Let's begin with a proline. It sits in a loop of our target, a probable nicotinate-nucleotide adenylyltransferase from Flavobacteriaceae bacterium TMED220, and a nanobody gathers its CDR1 and CDR2 loops around it. Every structure and outcome here is a computed prediction, with nothing measured at the bench.

Here is the target: MKNIGLLFGSFNPIHNGHISLATFILKHKPLDEIWFVVSPLSPFKKSKILLDKNDRLDMVKVAIKPFKKFFASDIEFKMKTPNYTIDTLYEIKKKYPEDSFSLIIGEDNLENFKNWKDSNLIIENFKIYVYPRNFSKSKPNLNFNTLYKINAPTINISSTDIREFIKKNEDIDGLLSPEVLDQIKKKKFYL

And here is the starting nanobody: QVQLVESGGGVVQAGGSLRLSCAASGSLPNIKFIAWYRQAPGNVRRLVAAIPATFGAINYEDSVRGRFTISRDNAENTVSLQMNSLKPEDTAIYYCNVLKLDLSTGDLVDSWGQGTQVTVSS

We number sequentially along each chain, without an antibody scheme, so our proline is the target's Pro153. The binder's Phe33 rests against it and against a target helix carrying Ser20, Thr23 and Phe24. CDR3 reaches the target's Lys27 and its loop from Pro66 to Lys68. Each mutant is built on and compared with the best design so far, which we'll call the baseline.

## Mutant 1: methionine in CDR2

As a result of N59M, predicted affinity increases greatly. The binder's Asn59 lay against the target's Asn151, Ala152 and Pro153, hydrogen bonding to the Asn151 backbone. Methionine gives up that bond but stays against Asn151 and Pro153, and its nonpolar chain may better suit the proline ring. Elsewhere, the binder's Thr54 gains a hydrogen bond to the target's Ser20. We carry N59M forward.

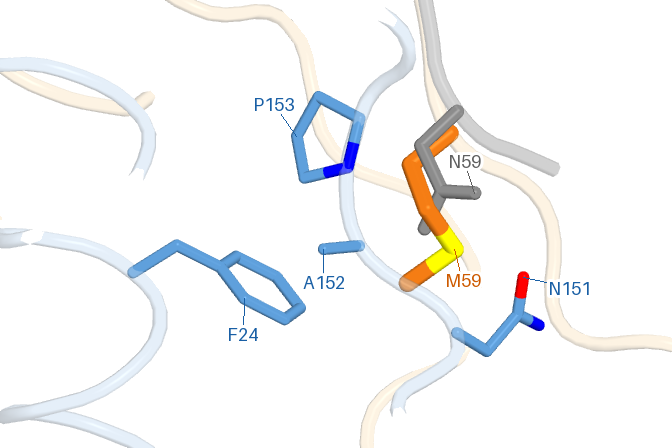
N59M, with the old side chain in gray, the new in orange, and target residues Phe24, Asn151, Ala152 and Pro153 in blue. In every panel, a dashed line is a polar contact in that particular model; the text counts only contacts that most of the models share.

## Mutant 2: rearranging aromatics

Here's the takeaway for F55V+G56Y+D107W: predicted binding deteriorates. The binder's Phe55 nestled against the target's Asn16, Ile155, Ile157 and Leu175, whereas neither Val55 nor Tyr56 finds a lasting contact. In CDR3, Trp107 trades a salt bridge with the target's Lys68 for packing. Losing the Phe55 ring is a plausible cause, though these replacements aren't separated.

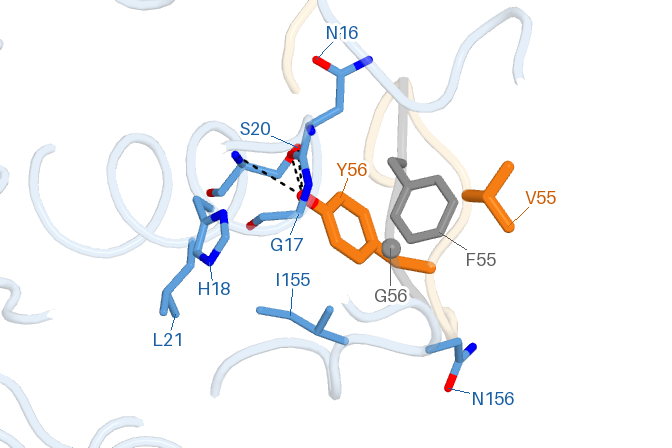
F55V+G56Y, shown with target residues including Asn16, Ser20 and Ile155.

## Mutant 3: larger rings in CDR2

Here's what P52Y+A57W+T105K does to this binder: it sharply lowers predicted affinity. The binder's Tyr52 reaches beyond the target's Pro153 to Ser20 and Phe24, while Phe33 loses the target's Ser20, Thr23 and Pro153. Binder position 57 loses its backbone hydrogen bond to the target's Thr154, and position 105 remains peripheral. The new rings make contacts, but perhaps by crowding out better ones.

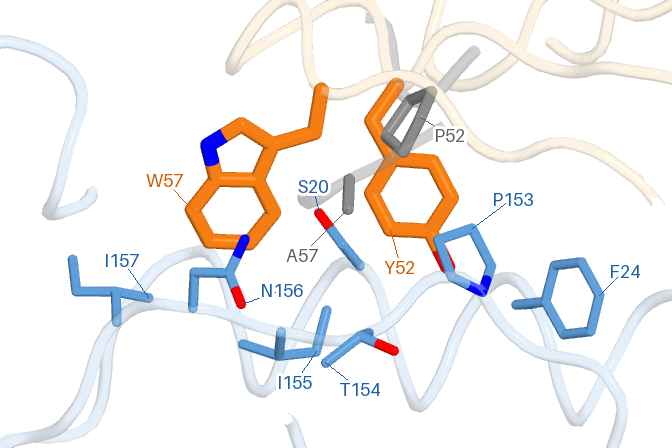
P52Y+A57W, with the target's Ser20, Phe24 and Pro153 through Ile157.

## Mutant 4: lysines and a serine

As a result of P52K+G106S+L108K, modelled affinity decreases steeply. No reliable pose emerges, so we can only reason from the baseline. There, the binder's Pro52 meets the target's Pro153, and its Leu108 meets the target's Thr23 and Phe67. Charged lysines may be poorly suited to those largely nonpolar surroundings.

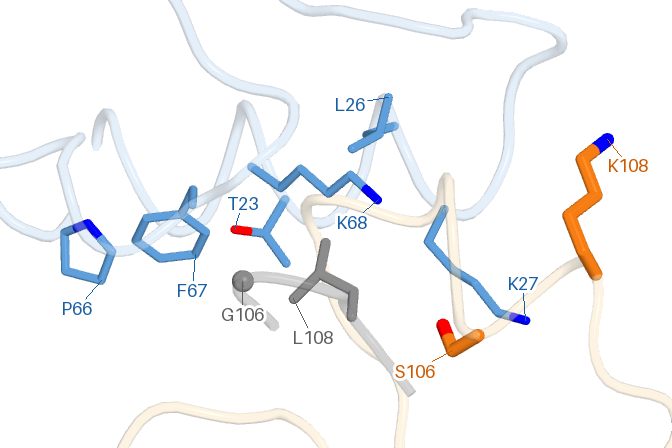
G106S+L108K laid onto the baseline pose, near the target's Thr23, Phe67 and Lys68.

## Mutant 5: amides and a leucine

The takeaway for I34L+T54Q+M59N is that predicted binding deteriorates badly. Binder position 34 has no stable target contact either way. Gln54 loses threonine's hydrogen bond to the target's Ser20, while Asn59 again bonds to the target's Asn151. Since this undoes our first replacement, losing methionine probably accounts for part of the drop.

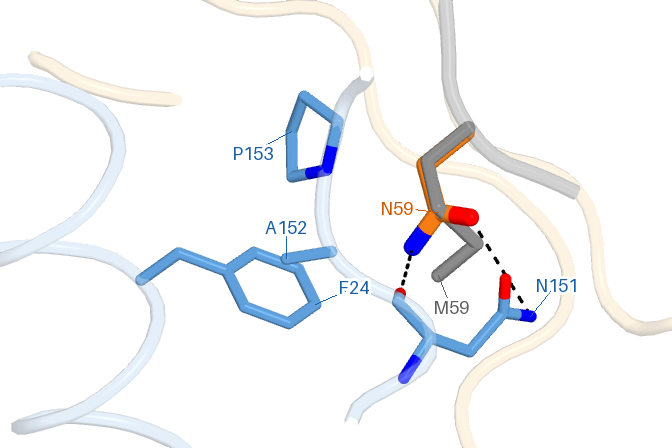
M59N beside the target's Phe24, Asn151, Ala152 and Pro153.

## Mutant 6: phenylalanine at position 54

Here's what T54F does: it lowers predicted affinity. The new CDR2 ring lies against the target's Asn16, Gly17, Ser20 and Ile155, but cannot hydrogen bond to Ser20 as threonine did. Its binder neighbor Phe55 loses its own backbone bond to Ser20, along with packing against Asn16 and Ile155. The added surface apparently doesn't repay those losses.

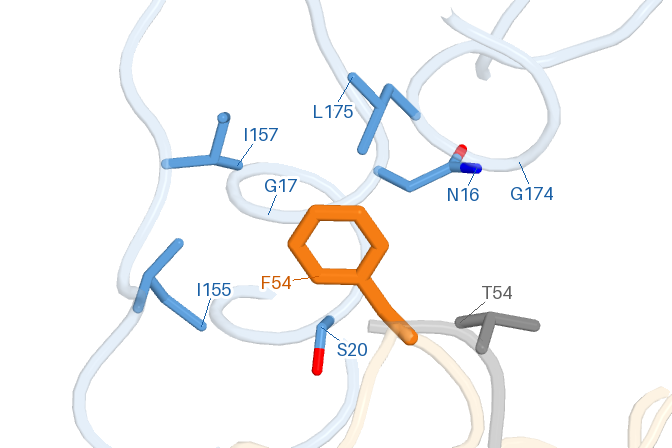
T54F among target residues including Asn16, Gly17, Ser20 and Ile155.

## Mutant 7: tyrosine in CDR1

As a result of K32Y, computed affinity decreases. Tyrosine keeps lysine's contacts with the target's Thr23 and Phe67 and adds Ile19. But look around it: the binder's Phe33 comes off Thr23, and its Thr54 and Phe55 lose their hydrogen bonds to the target's Ser20. The rigid ring may disturb how its neighbors sit on the helix.

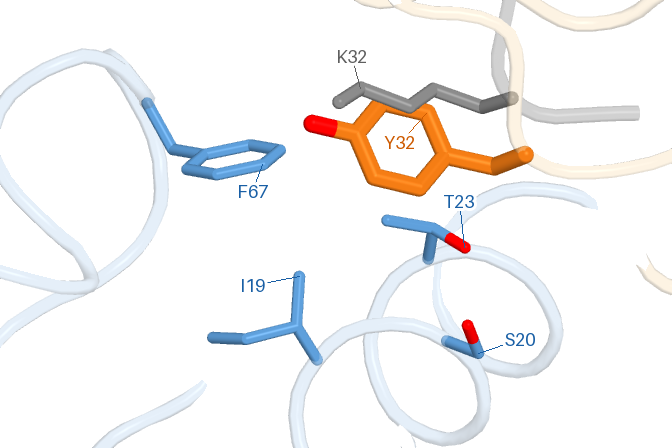
K32Y with the target's Ile19, Ser20, Thr23 and Phe67.

## Mutant 8: a stretch of CDR2

Here's the takeaway for P52E+A53S+T54F: predicted binding improves. The binder's Glu52 keeps contact with the target's Pro153, adds Ile155, and hydrogen bonds to Ser20. The binder's Phe54 now settles against the target's Asn16 and Ile19, while Ser53 makes no lasting contact. The gain comes despite lost backbone bonds from the binder's Phe55 and Ala57.

Remember that T54F alone was unfavorable. One reading is that glutamate takes over as Ser20's polar partner, freeing position 54 to be aromatic, though no mutant isolates that effect. All three replacements join N59M in the baseline.

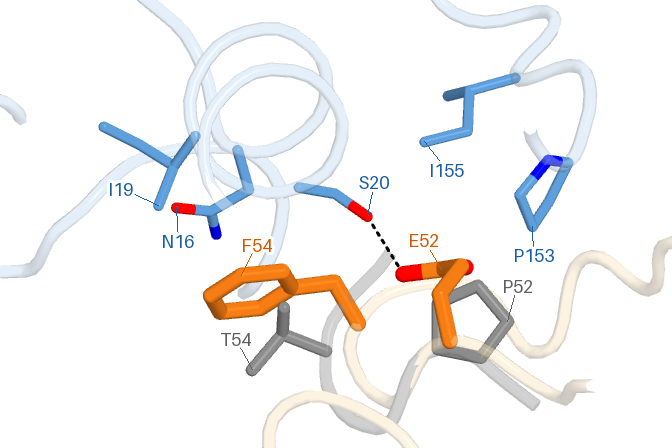
P52E+T54F with the target's Asn16, Ile19, Ser20, Pro153 and Ile155.

## Mutant 9: tryptophan at position 54

Here's what F54W does to this binder: it keeps predicted affinity about the same. Tryptophan retains the target's Asn16 but lets go of Ile19, while the binder's Phe55 picks up the target's Gly17. That looks like an even trade, and the baseline keeps phenylalanine.

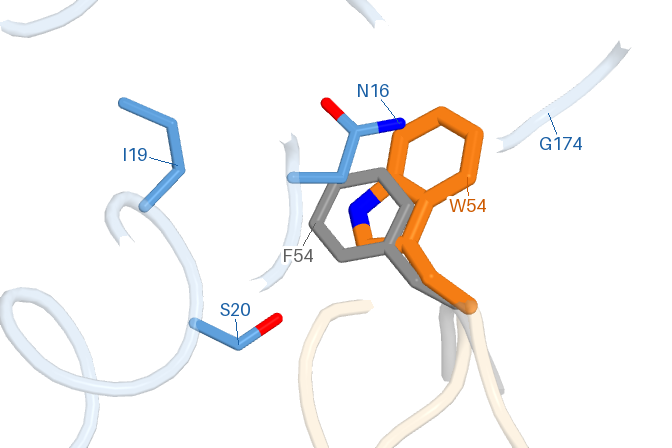
F54W near the target's Asn16, Ile19, Ser20 and Gly174.

## Mutant 10: methionine at position 103

With L103M, predicted affinity holds roughly level. In CDR3, Leu103 only grazed the target's Pro66, and methionine makes fuller contact with it. An extra contact at the rim seems to be worth little here, so leucine stays.

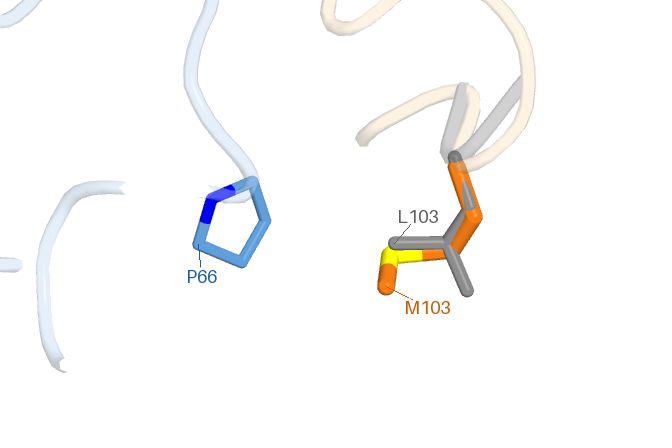
L103M beside the target's Pro66.

## Mutant 11: methionine at position 101

The takeaway for L101M is that modelled binding deteriorates. Both side chains reach from CDR3 to the target's Pro66 and Phe67, so the contacts don't explain the difference. Possibly branched leucine fits this patch better than the more flexible methionine.

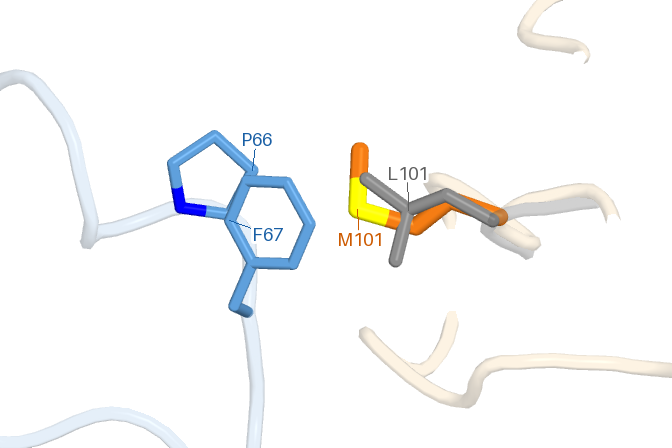
L101M against the target's Pro66 and Phe67.

## Mutant 12: arginine in CDR2

Here's what M59R does: it greatly lowers predicted affinity. The binder's Met59 lay along the target's Asn151, Ala152 and Pro153. With arginine, the pose shifts and the side chain meets the target's Phe44 instead. The binder's Tyr60 also loses its backbone bond to Asn151. Taken with the asparagine result, this suggests that the proline loop prefers a nonpolar partner at position 59.

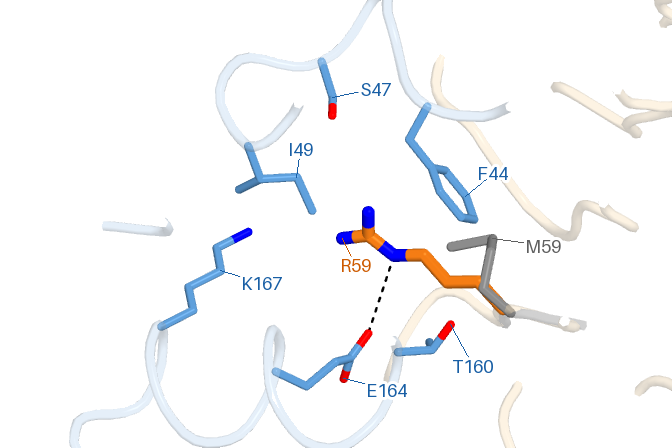
M59R, with the baseline laid onto the mutant's pose, near target residues including Phe44, Ser47 and Ile49.

## Mutant 13: phenylalanine in CDR3

Following D107F, expected affinity essentially holds. The binder's Asp107 formed a salt bridge with the target's Lys68, and phenylalanine instead leans on Lys68 and Lys69. Lysine offers a hydrocarbon stem as well as a charge, which may be why either partner serves. Aspartate stays in the baseline.

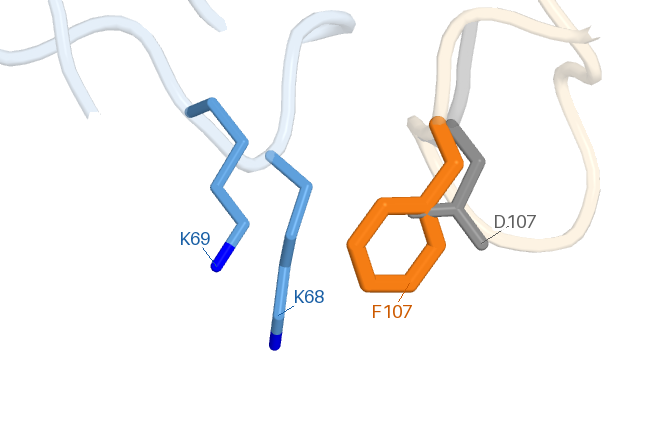
D107F with the target's Lys68 and Lys69.

## Mutant 14: a replacement in each CDR

Here's the takeaway for F33M+F55Y+G106Q: predicted binding holds about steady. The binder's Tyr55 preserves phenylalanine's packing and adds hydrogen bonds to the target backbone at Gly17 and Leu175. Gln106 keeps the backbone bond to the target's Lys68 and also bonds to the Lys65 backbone. Met33, however, gives up the target's Thr23 and Pro153, keeping Phe24 and adding His28. Gains and losses may cancel, and none of these replacements is carried forward.

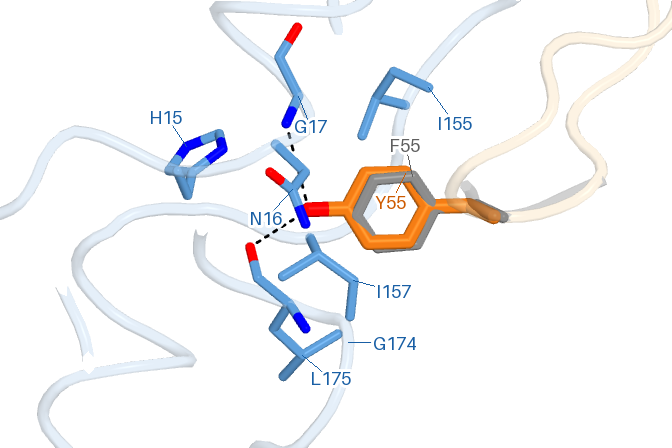
F55Y among target residues including Asn16, Gly17, Ile155, Ile157 and Leu175.

## Mutant 15: along CDR3

Here's what L99F+L101H+D110E does to this binder: it lowers computed affinity drastically. In the baseline, the binder's Leu99 and Asp110 hold the target's Lys27 through packing and a salt bridge, and Leu101 covers the target's Pro66 and Phe67. The mutant docks differently, with Phe99 against the target's Leu41, Pro43 and Leu50, His101 against its Pro82, and Glu110 without a stable partner. The original CDR3 contacts probably help set the pose, but we can't single out a replacement.

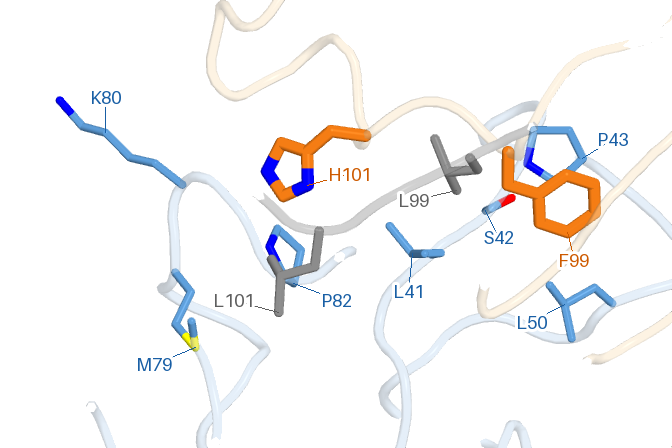
L99F+L101H, with the baseline laid onto the mutant's pose, near the target's Leu41, Pro43, Leu50 and Pro82.

## Mutant 16: moving charges

As a result of F33R+E52L+F54D, predicted affinity decreases severely, and there is no trustworthy pose to inspect. Charges replace the binder rings that covered the target's Thr23, Phe24 and Pro153, and its Asn16 and Ile19. Leucine also cannot make glutamate's hydrogen bond to the target's Ser20. Any of these could contribute.

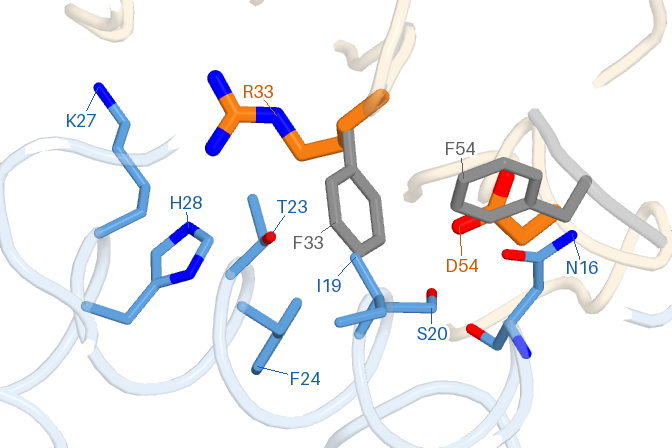
F33R+F54D laid onto the baseline pose, with target residues including Asn16, Ile19, Thr23 and Phe24.

## What this target wants

Our best design overall is mutant 8, which carries P52E+A53S+T54F+N59M. It is predicted to bind far better than the starting nanobody, with a confidently modelled interface.

Here is its sequence: QVQLVESGGGVVQAGGSLRLSCAASGSLPNIKFIAWYRQAPGNVRRLVAAIESFFGAIMYEDSVRGRFTISRDNAENTVSLQMNSLKPEDTAIYYCNVLKLDLSTGDLVDSWGQGTQVTVSS

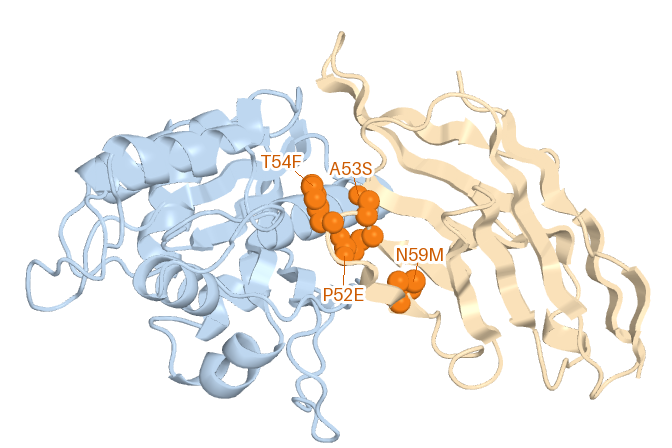
The whole final complex, with the target in pale blue, the binder in pale orange, and side chains that differ from the start as orange spheres.

So what do the predictions favor? The clearest preference is methionine at binder position 59, against the target's Asn151 to Pro153. They also favor Glu52, Ser53 and Phe54 as a set, pairing a polar partner for the target's Ser20 with a ring beside its Asn16. In that setting, tryptophan does about as well at position 54. Binder position 55 appears to want an aromatic ring against the target's Ile155, Ile157 and Leu175, and position 33 a nonpolar side chain against its Phe24.

In CDR3, the predictions favor keeping Leu101 on the target's Pro66 and Phe67. With less direct evidence, they support Leu108 on the target's Thr23 and Phe67, and Leu99 and Asp110 on its Lys27. Binder positions 103 and 107 look more forgiving.

They argue against arginine or asparagine at binder position 59, tyrosine at 32, and a ring at 54 that leaves the target's Ser20 without a partner. Combinations that crowd positions 52 and 57 with rings, or put charges at 33, 54 or 108, also fare poorly. Whenever you add a contact on this surface, check what its neighbors give up.